Designing a minibinder against a RidA family protein

The target was a RidA family protein from Pseudomonadota: MSIQTSKEDTTQDVKQDTPPVSVPYAASTRAGDFVFTAGQVPRDAQRQVIGTTIEAQTAAVFDKLRAALAAHDATLAHVVKMQVFLADIADWPRFNVAYAQEMGTLSPVRTTVGASLNGVKVEIDAVAYLAPAGS

The starting binder was: QLFTEEQKKRIIENFKEFGEEQPDLLYEIAENPEQDKKFYESALESARILLNGGFSKEEIREIFIPLIKNEEYLKRFEEEFN

Predicted complex (target, then binder):
Amino acid sequence: MSIQTSKEDTTQDVKQDTPPVSVPYAASTRAGDFVFTAGQVPRDAQRQVIGTTIEAQTAAVFDKLRAALAAHDATLAHVVKMQVFLADIADWPRFNVAYAQEMGTLSPVRTTVGASLNGVKVEIDAVAYLAPAGS
Amino acid sequence: QLFTEEQKKRIIENFKEFGEEQPDLLYEIAENPEQDKKFYESALESARILLNGGFSKEEIREIFIPLIKNEEYLKRFEEEFN
Repeated sequence: MSIQTSKEDTTQDVKQDTPPVSVPYAASTRAGDFVFTAGQVPRDAQRQVIGTTIEAQTAAVFDKLRAALAAHDATLAHVVKMQVFLADIADWPRFNVAYAQEMGTLSPVRTTVGASLNGVKVEIDAVAYLAPAGS
Repeated sequence: QLFTEEQKKRIIENFKEFGEEQPDLLYEIAENPEQDKKFYESALESARILLNGGFSKEEIREIFIPLIKNEEYLKRFEEEFN
């Protein structure tokens, strides 16, 4: 059985002077009942930052997480683990509120740490579990 | 934006865990004036959002007072949420 990876690349219809930037990895992949996302960052197809605040960047990351999960029939409700990287840990309070707004009542286990992030305030990856039907 | 009771419970728990599990980090933040100011502004904006989302001032003080190590910032915070 081959493992199906998401076919999310950075090639998009762009009306700007710069071409889309491709990356050397898939946005998500499925391994058995699990879906793993790559670290999602708040960048567009030209690698430009989406949003100037931690709230706007968190929302952009969640949009990308939803798309990466949906490529393998998963939603945020299937997520069992989140890993969050903040460029500045001082953003943690505003991040936590924005995260709660995105997750609603969902409460996967979460790790949040400070890390060097190149020009973005937040990066998130996720692990989802899709229980097989009838198993 | 109104938070459900379950969201409120989770938000309170997450903030408590942050403050209780990383006390050295909070003091390290407080020792750097630029980072301390940014953290305080982040906490203050969060508190205002939570208040508008249906948290009481008592809940707001319980969440954030333990996180604010700078005495001048704590005074400002308490004046707004008293």

All structures and outcomes here were predicted by computation, with the binding interface assessed in models and nothing measured.

The first trial put tyrosine in place of the binder's Asn14, tryptophan in place of Phe39 and phenylalanine in place of Ser46. On the target, Asn14 had grazed Trp92, Asn96 and Arg110, Phe39 had rested on Ala90 and Pro93, and Ser46 had hydrogen-bonded to the backbone at Pro93 and Arg94. Under these changes, predicted affinity fell sharply, and no reliable bound arrangement emerged. The larger rings may have crowded the interface. The starting design remained the template, the best design so far and the basis for the next trial.

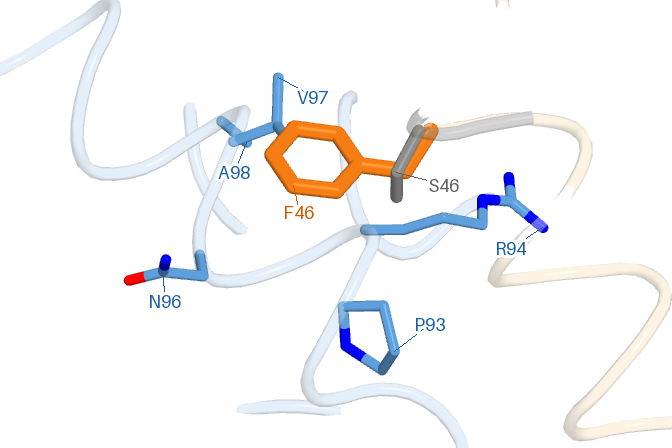
Phenylalanine in place of Ser46, overlaid on the earlier pose near target Pro93, Arg94 and Val97, with the old side chain gray, the new one orange and target residues blue. The close-ups each come from a single predicted structure, whose polar contacts are dashed; some don't hold up in repeat predictions, and the text doesn't count them.

The second trial put threonine in place of Ile49, which had brushed the target's Val97 and Gln101. The variant behaved as a much improved binder in the model and became the template. Threonine brushed the same residues, while the binder's Gln1 lost its hydrogen bond to target Gln101, so the contacts did not explain the gain.

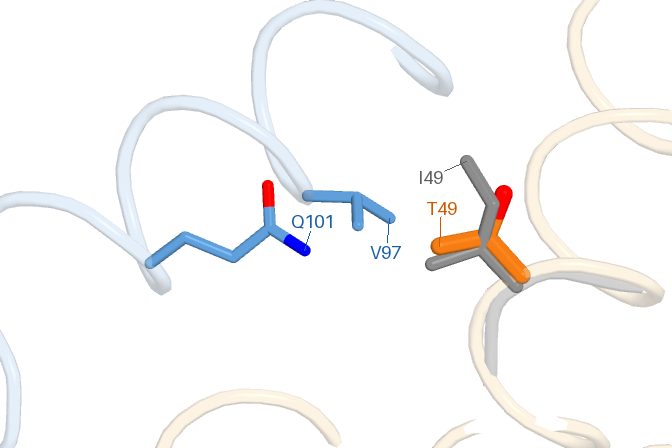
Threonine in place of Ile49, with target Val97 and Gln101.

Next came glutamine in place of Asn14, still only skimming the target, and glutamate in place of Asp24, which had no lasting contact. In terms of predicted binding, the pair was a large improvement, and both were carried forward. Gln14 lay against target Asn96 and hydrogen-bonded to it, while Glu24 stayed clear. Glutamine's extra carbon plausibly brought the amide within reach, though the changes were not tested separately.

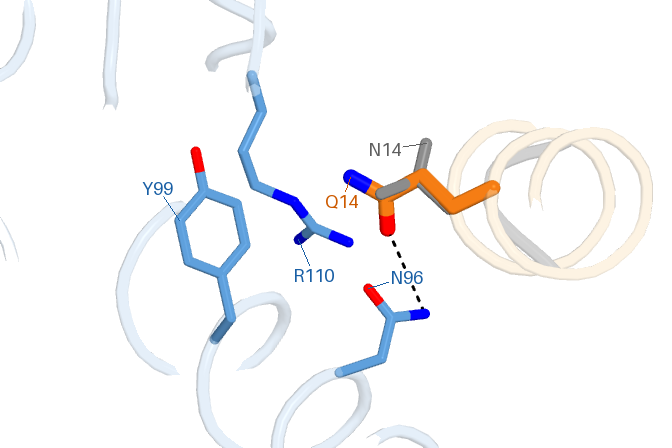
Glutamine in place of Asn14, with target Asn96, Tyr99 and Arg110.

The fourth trial used serine in place of Arg10, alanine in place of Phe15 and glutamine in place of the backbone-bonding Ser46. Arg10 had touched target Ser107, and Phe15 had covered Trp92, Pro93, Asn96 and Val97. As a result, computed affinity decreased steeply. Ser10 only grazed Ala100, Ala15 reached only Trp92, and Gln46 touched the target without serine's hydrogen bonds. Any of these losses could have outweighed the contacts gained elsewhere.

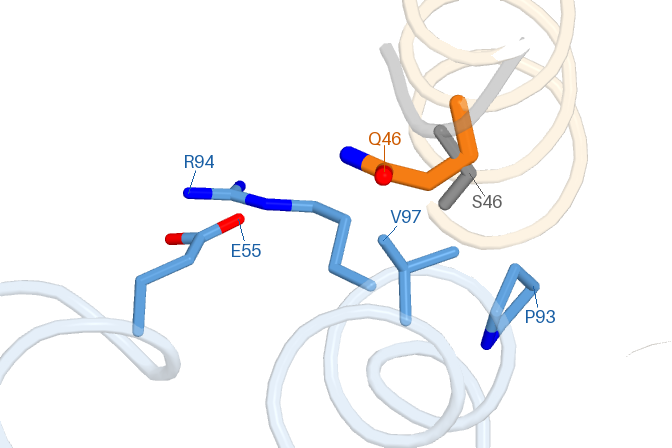
Glutamine in place of Ser46, with target Glu55, Pro93, Arg94 and Val97.

The fifth trial placed leucine at Gln7, glutamine at Ile11 and aspartate at Ser46. The first two positions had leaned on the target's Gly104 and Ala100, respectively. Given these changes, the binder was expected to bind far worse, and the model could not place it with confidence. Burying a charge against the target backbone, or making Ile11 polar, could each have been costly.

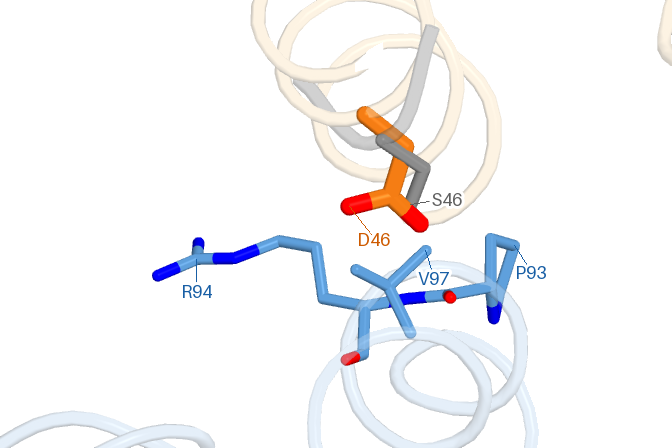
Aspartate in place of Ser46, with target Pro93, Arg94 and Val97.

The sixth trial tested just leucine in place of Phe15, the ring spanning the target helix from Trp92 to Val97. Under this change, predicted affinity dropped a long way. Leucine kept Trp92 and Asn96 but lost Pro93 and Val97, and the binder's Gln14 sat less snugly on Asn96. Being hydrophobic was apparently insufficient without the ring's breadth.

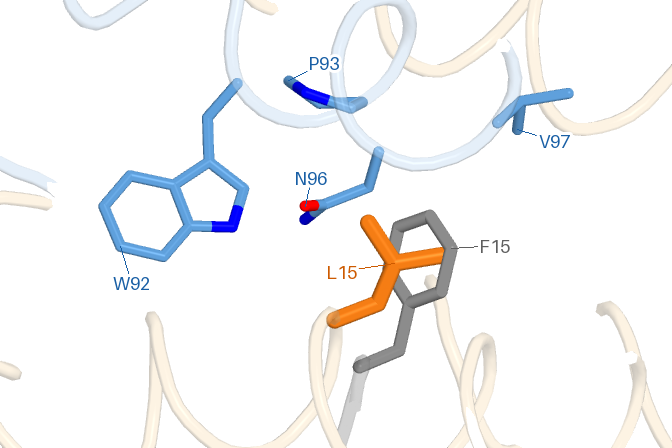
Leucine in place of Phe15, with target Trp92, Pro93, Asn96 and Val97.

Then came serine in place of Ala43, which lightly touched the template's partner at Pro93. The modelled variant behaved as a binder equivalent to the template and was not kept. Serine touched target Pro93 just as lightly, its hydroxyl apparently adding nothing.

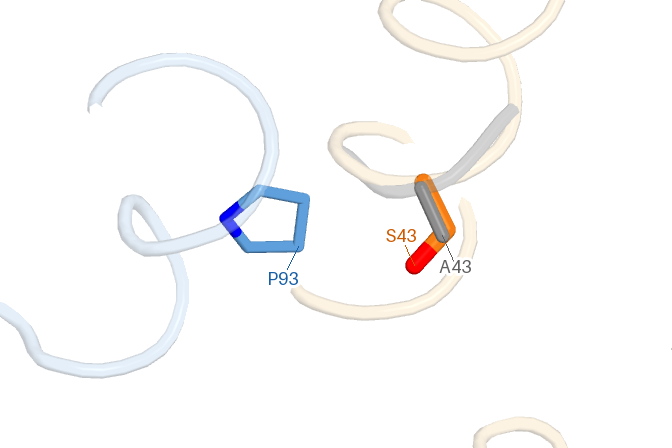
Serine in place of Ala43, with target Pro93.

The eighth trial combined aspartate in place of Ala43, beside target Pro93, with alanine in place of Glu45, which lay along target Arg94. For predicted binding, this was neither a gain nor a loss, and the template stood. Both contacts persisted, and the binder's Gln7 gained a hydrogen bond to the backbone of target Gly104. Both positions seemed tolerant.

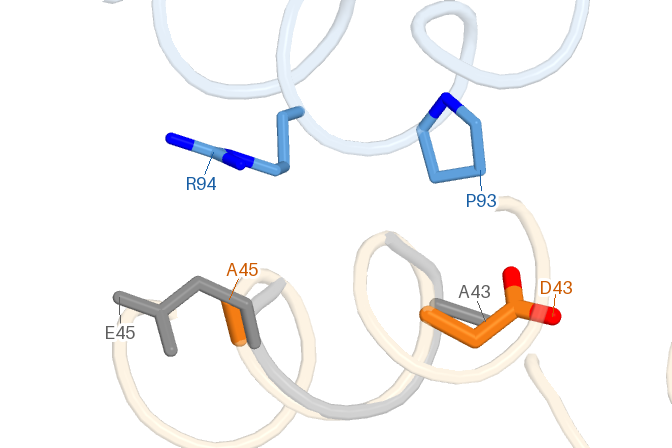
Alanine in place of Glu45 and aspartate in place of Ala43, with target Pro93 and Arg94.

The ninth trial put histidine in place of Gln1, at the binder's tip, which by now had no regular target contact. Computed affinity held, and the template was unchanged. Histidine found no partner either, which probably explained the indifference.

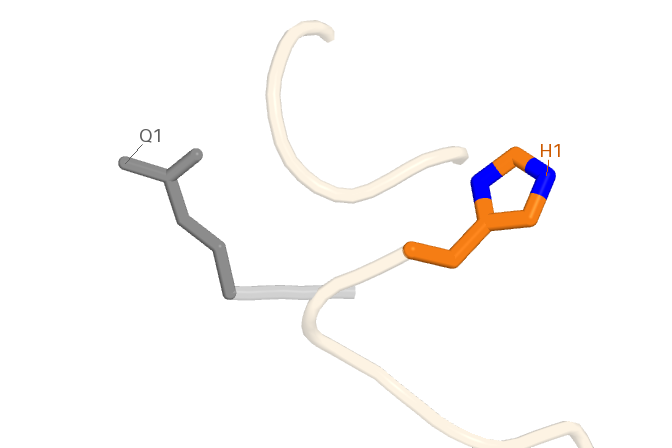
Histidine in place of Gln1, with the old binder overlaid on the new pose and no target residue close enough to draw.

The tenth trial tried phenylalanine in place of Tyr40, a third-helix residue that did not engage the target. With this change, the binder was expected to bind no differently, and it was set aside. Phenylalanine also stayed off the target, so the missing hydroxyl presumably mattered little.

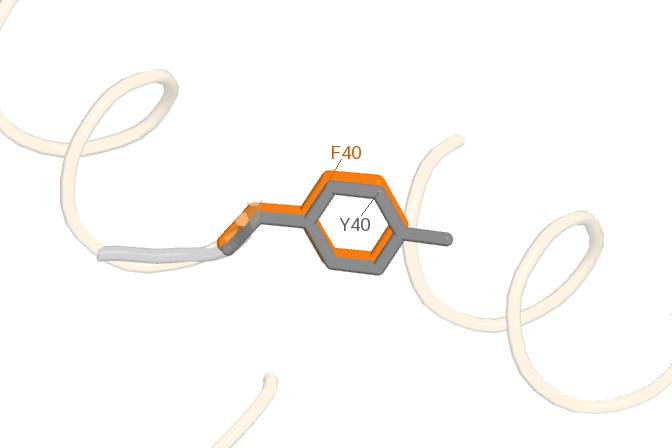
Phenylalanine in place of Tyr40, with no target residue near enough to show.

Next was arginine in place of Lys38, which had nestled against target Asp88 and Ala90 and formed a salt bridge with Asp88. Under this change, predicted affinity held steady, and lysine stayed. Arginine kept the bridge but lost the close packing, and the binder's Gln35 lost its hydrogen bond to Asp88. Either positive side chain seemed adequate.

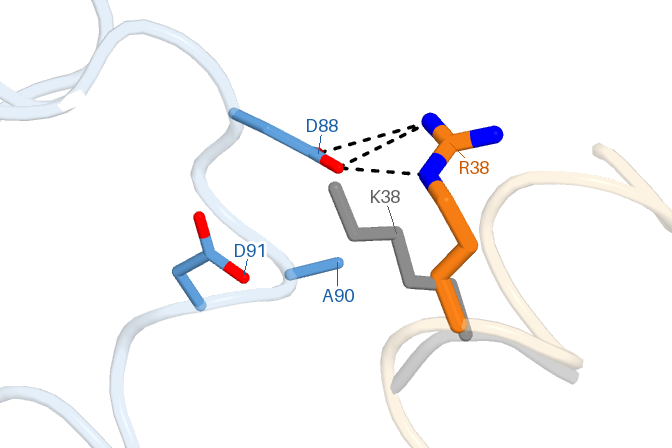
Arginine in place of Lys38, with target Asp88, Ala90 and Asp91.

The twelfth trial combined isoleucine in place of Arg10, which had touched target Ser107, with histidine in place of the unengaged Gln1 and serine in place of the peripheral Ala43. The variant behaved as an improved binder in the model and became the template. Ile10 lay across target Thr105 and Ser107, His1 now met Gln101, and Ser43 still skimmed Pro93. His1 and Ser43 had each been neutral alone, which suggested isoleucine's fit against the target loop, although a joint effect remained possible.

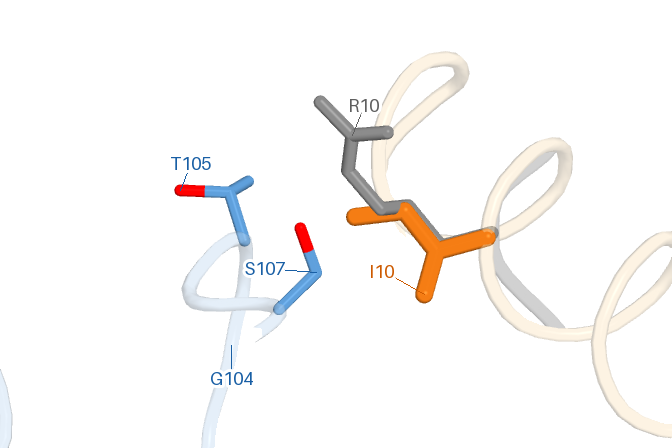
Isoleucine in place of Arg10, with target Gly104, Thr105 and Ser107.

The thirteenth trial put valine in place of Gln14, the hydrogen-bond partner of target Asn96. In terms of predicted binding, this was a large step backward. Valine only grazed Trp92, Asn96 and Arg110, much as asparagine once had, and the binder's His1 and Ile10 slipped off Gln101 and Ser107. This single change supported the idea that position 14 needed both reach and a polar tip.

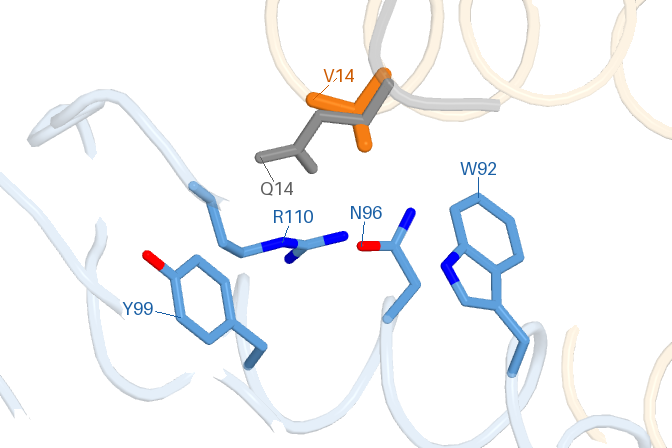
Valine in place of Gln14, with target Trp92, Asn96, Tyr99 and Arg110.

Lysine in place of Ile10 was then paired with methionine in place of Phe18. The old residues had rested on the target's Thr105 and Ser107, and on Trp92, respectively. As a result, computed affinity decreased. Lys10 hydrogen-bonded to Ser107 but left Thr105, Met18 still touched Trp92, and the binder's Gln14 lost its bond to Asn96. The new polar contact apparently did not repay the losses.

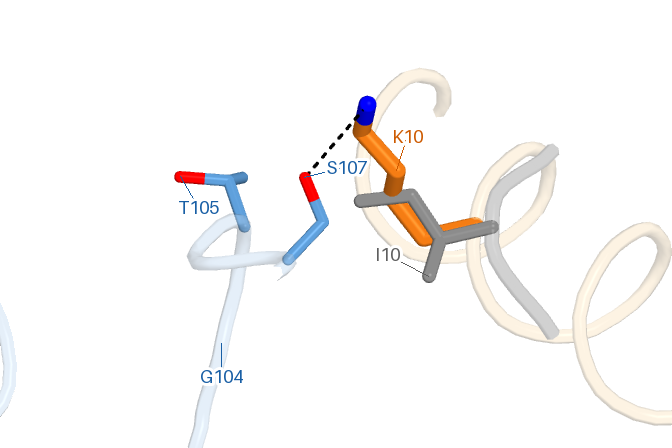
Lysine in place of Ile10, with target Gly104, Thr105 and Ser107.

The fifteenth trial put aspartate in place of Asn32, a loop residue out of contact, and glutamate in place of Ser42, which had hydrogen-bonded to the target backbone at Ala90 and Arg94. Given these, the binder was expected to bind much worse. Asp32 stayed clear. Glu42 formed a salt bridge with Arg94, but gave up the backbone bonds and approached the similarly negative Asp91. That exchange was the likelier cause.

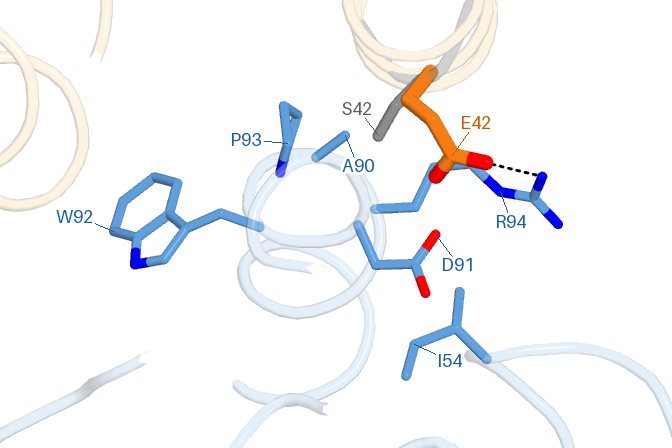
Glutamate in place of Ser42, with target Ala90, Asp91, Pro93 and Arg94.

The sixteenth trial used phenylalanine in place of Glu45, which sat near target Glu55 and now formed a salt bridge with Arg94, and glutamine in place of the backbone-bonding Ser46. Under this pair, predicted affinity fell heavily. Phe45 lay on Arg94, while Gln46 traded the backbone bonds for one to Glu55, and other contacts loosened. Every variant replacing Ser46 had fared badly, suggesting a need for its small hydroxyl, though it was never changed alone.

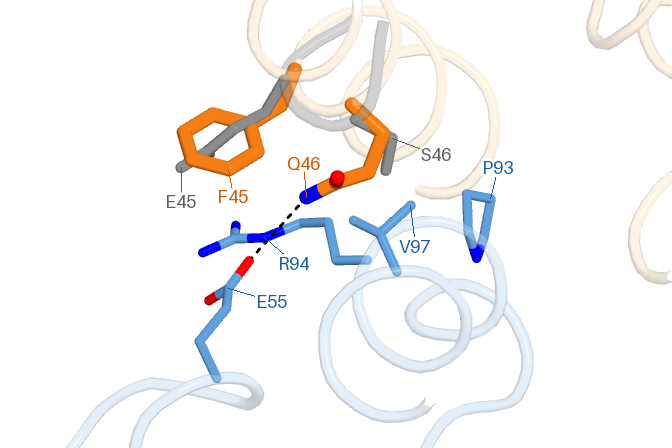
Glutamine in place of Ser46 and phenylalanine in place of Glu45, with target Glu55, Pro93, Arg94 and Val97.

Next came leucine in place of Ile10, on the target's Thr105 and Ser107, and histidine in place of Phe18, on its Trp92. The modelled variant behaved as a badly compromised binder. Leu10 kept only Thr105, His18 touched Trp92 and Arg110, and the binder's Gln14 loosened against Asn96. Leucine's different branching or histidine's more polar ring could have been responsible.

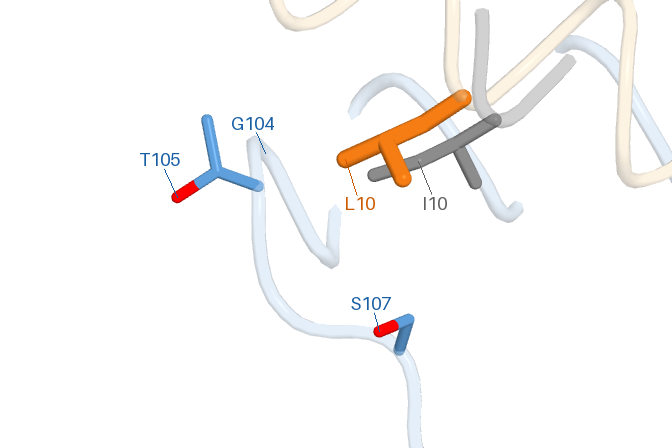
Leucine in place of Ile10, with target Gly104, Thr105 and Ser107.

The eighteenth trial put lysine in place of Glu45, between the target's Glu55 and Arg94. For predicted binding, this was neither a gain nor a loss, and glutamate stayed. Lysine still lay along Arg94, now positive beside positive. Losing the salt bridge may have been offset by relieving the repulsion from Glu55.

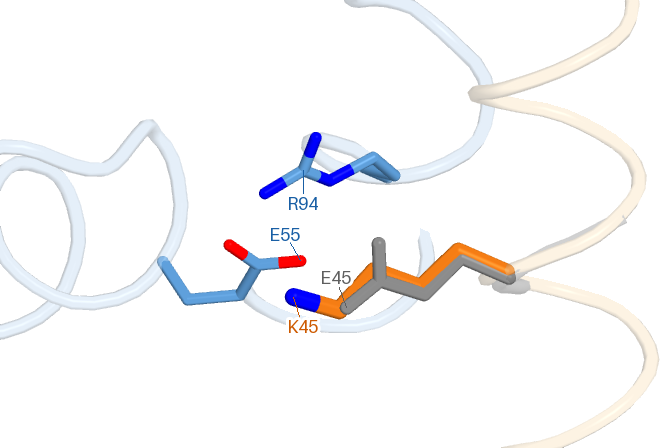
Lysine in place of Glu45, with target Glu55 and Arg94.

The nineteenth trial put arginine in place of Ile10, leucine in place of Gln14 and isoleucine in place of Leu25. These had contacted the target at Thr105 and Ser107, at Asn96, and at Ile89, respectively. As a result, computed affinity decreased. Arg10 left Thr105 but bonded to the Pro108 backbone, Leu14 lay on Tyr99 and Ala100 and bonded to Asn96 only through its own backbone, and Ile25 hardly reached Ile89. The new contacts seemingly fell short of the old, with no single change isolated.

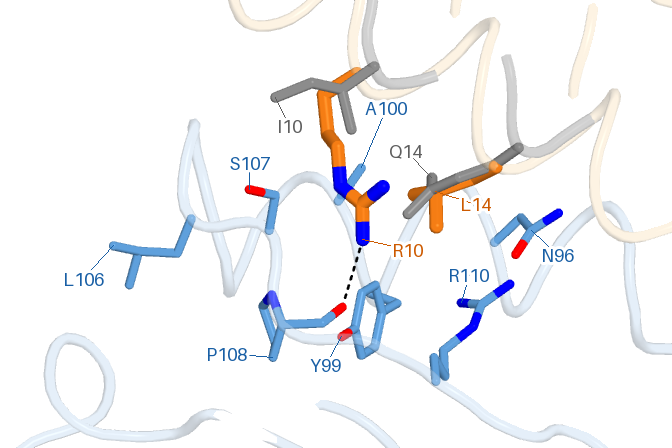
Leucine in place of Gln14 and arginine in place of Ile10, with target Asn96, Tyr99, Ala100, Ser107 and Pro108.

The best design came from the twelfth trial. It carried His1, Ile10, Gln14, Glu24, Ser43 and Thr49, and was predicted to bind far better than the start, with a confidently modelled interface: HLFTEEQKKIIIEQFKEFGEEQPELLYEIAENPEQDKKFYESSLESARTLLNGGFSKEEIREIFIPLIKNEEYLKRFEEEFN

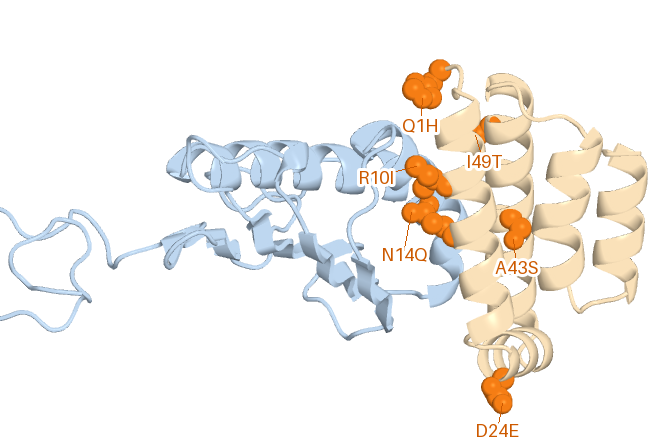
The final complex, with the target pale blue, the binder pale orange and side chains that differ from the start as orange spheres.

For this target, the predictions favor a binder that covers the helical surface from Ile89 to Gln101. The clearest preferences are a broad aromatic ring at binder position 15, over target Trp92, Pro93, Asn96 and Val97, and glutamine at 14, reaching Asn96. Threonine is favored over isoleucine at 49, beside Val97, for reasons the contacts leave open.

Combined changes suggest, less firmly, keeping small serines at binder positions 42 and 46 to bond with the target backbone, isoleucine at 10 against Thr105 and Ser107, and phenylalanine at 18 against Trp92. Lysine or arginine at 38 suits target Asp88, while positions 1, 40, 43 and 45 appear more forgiving. The predictions argue against shrinking Phe15, losing the amide of Gln14, or putting bulk or negative charge where the serines sit, even when doing so adds a new contact.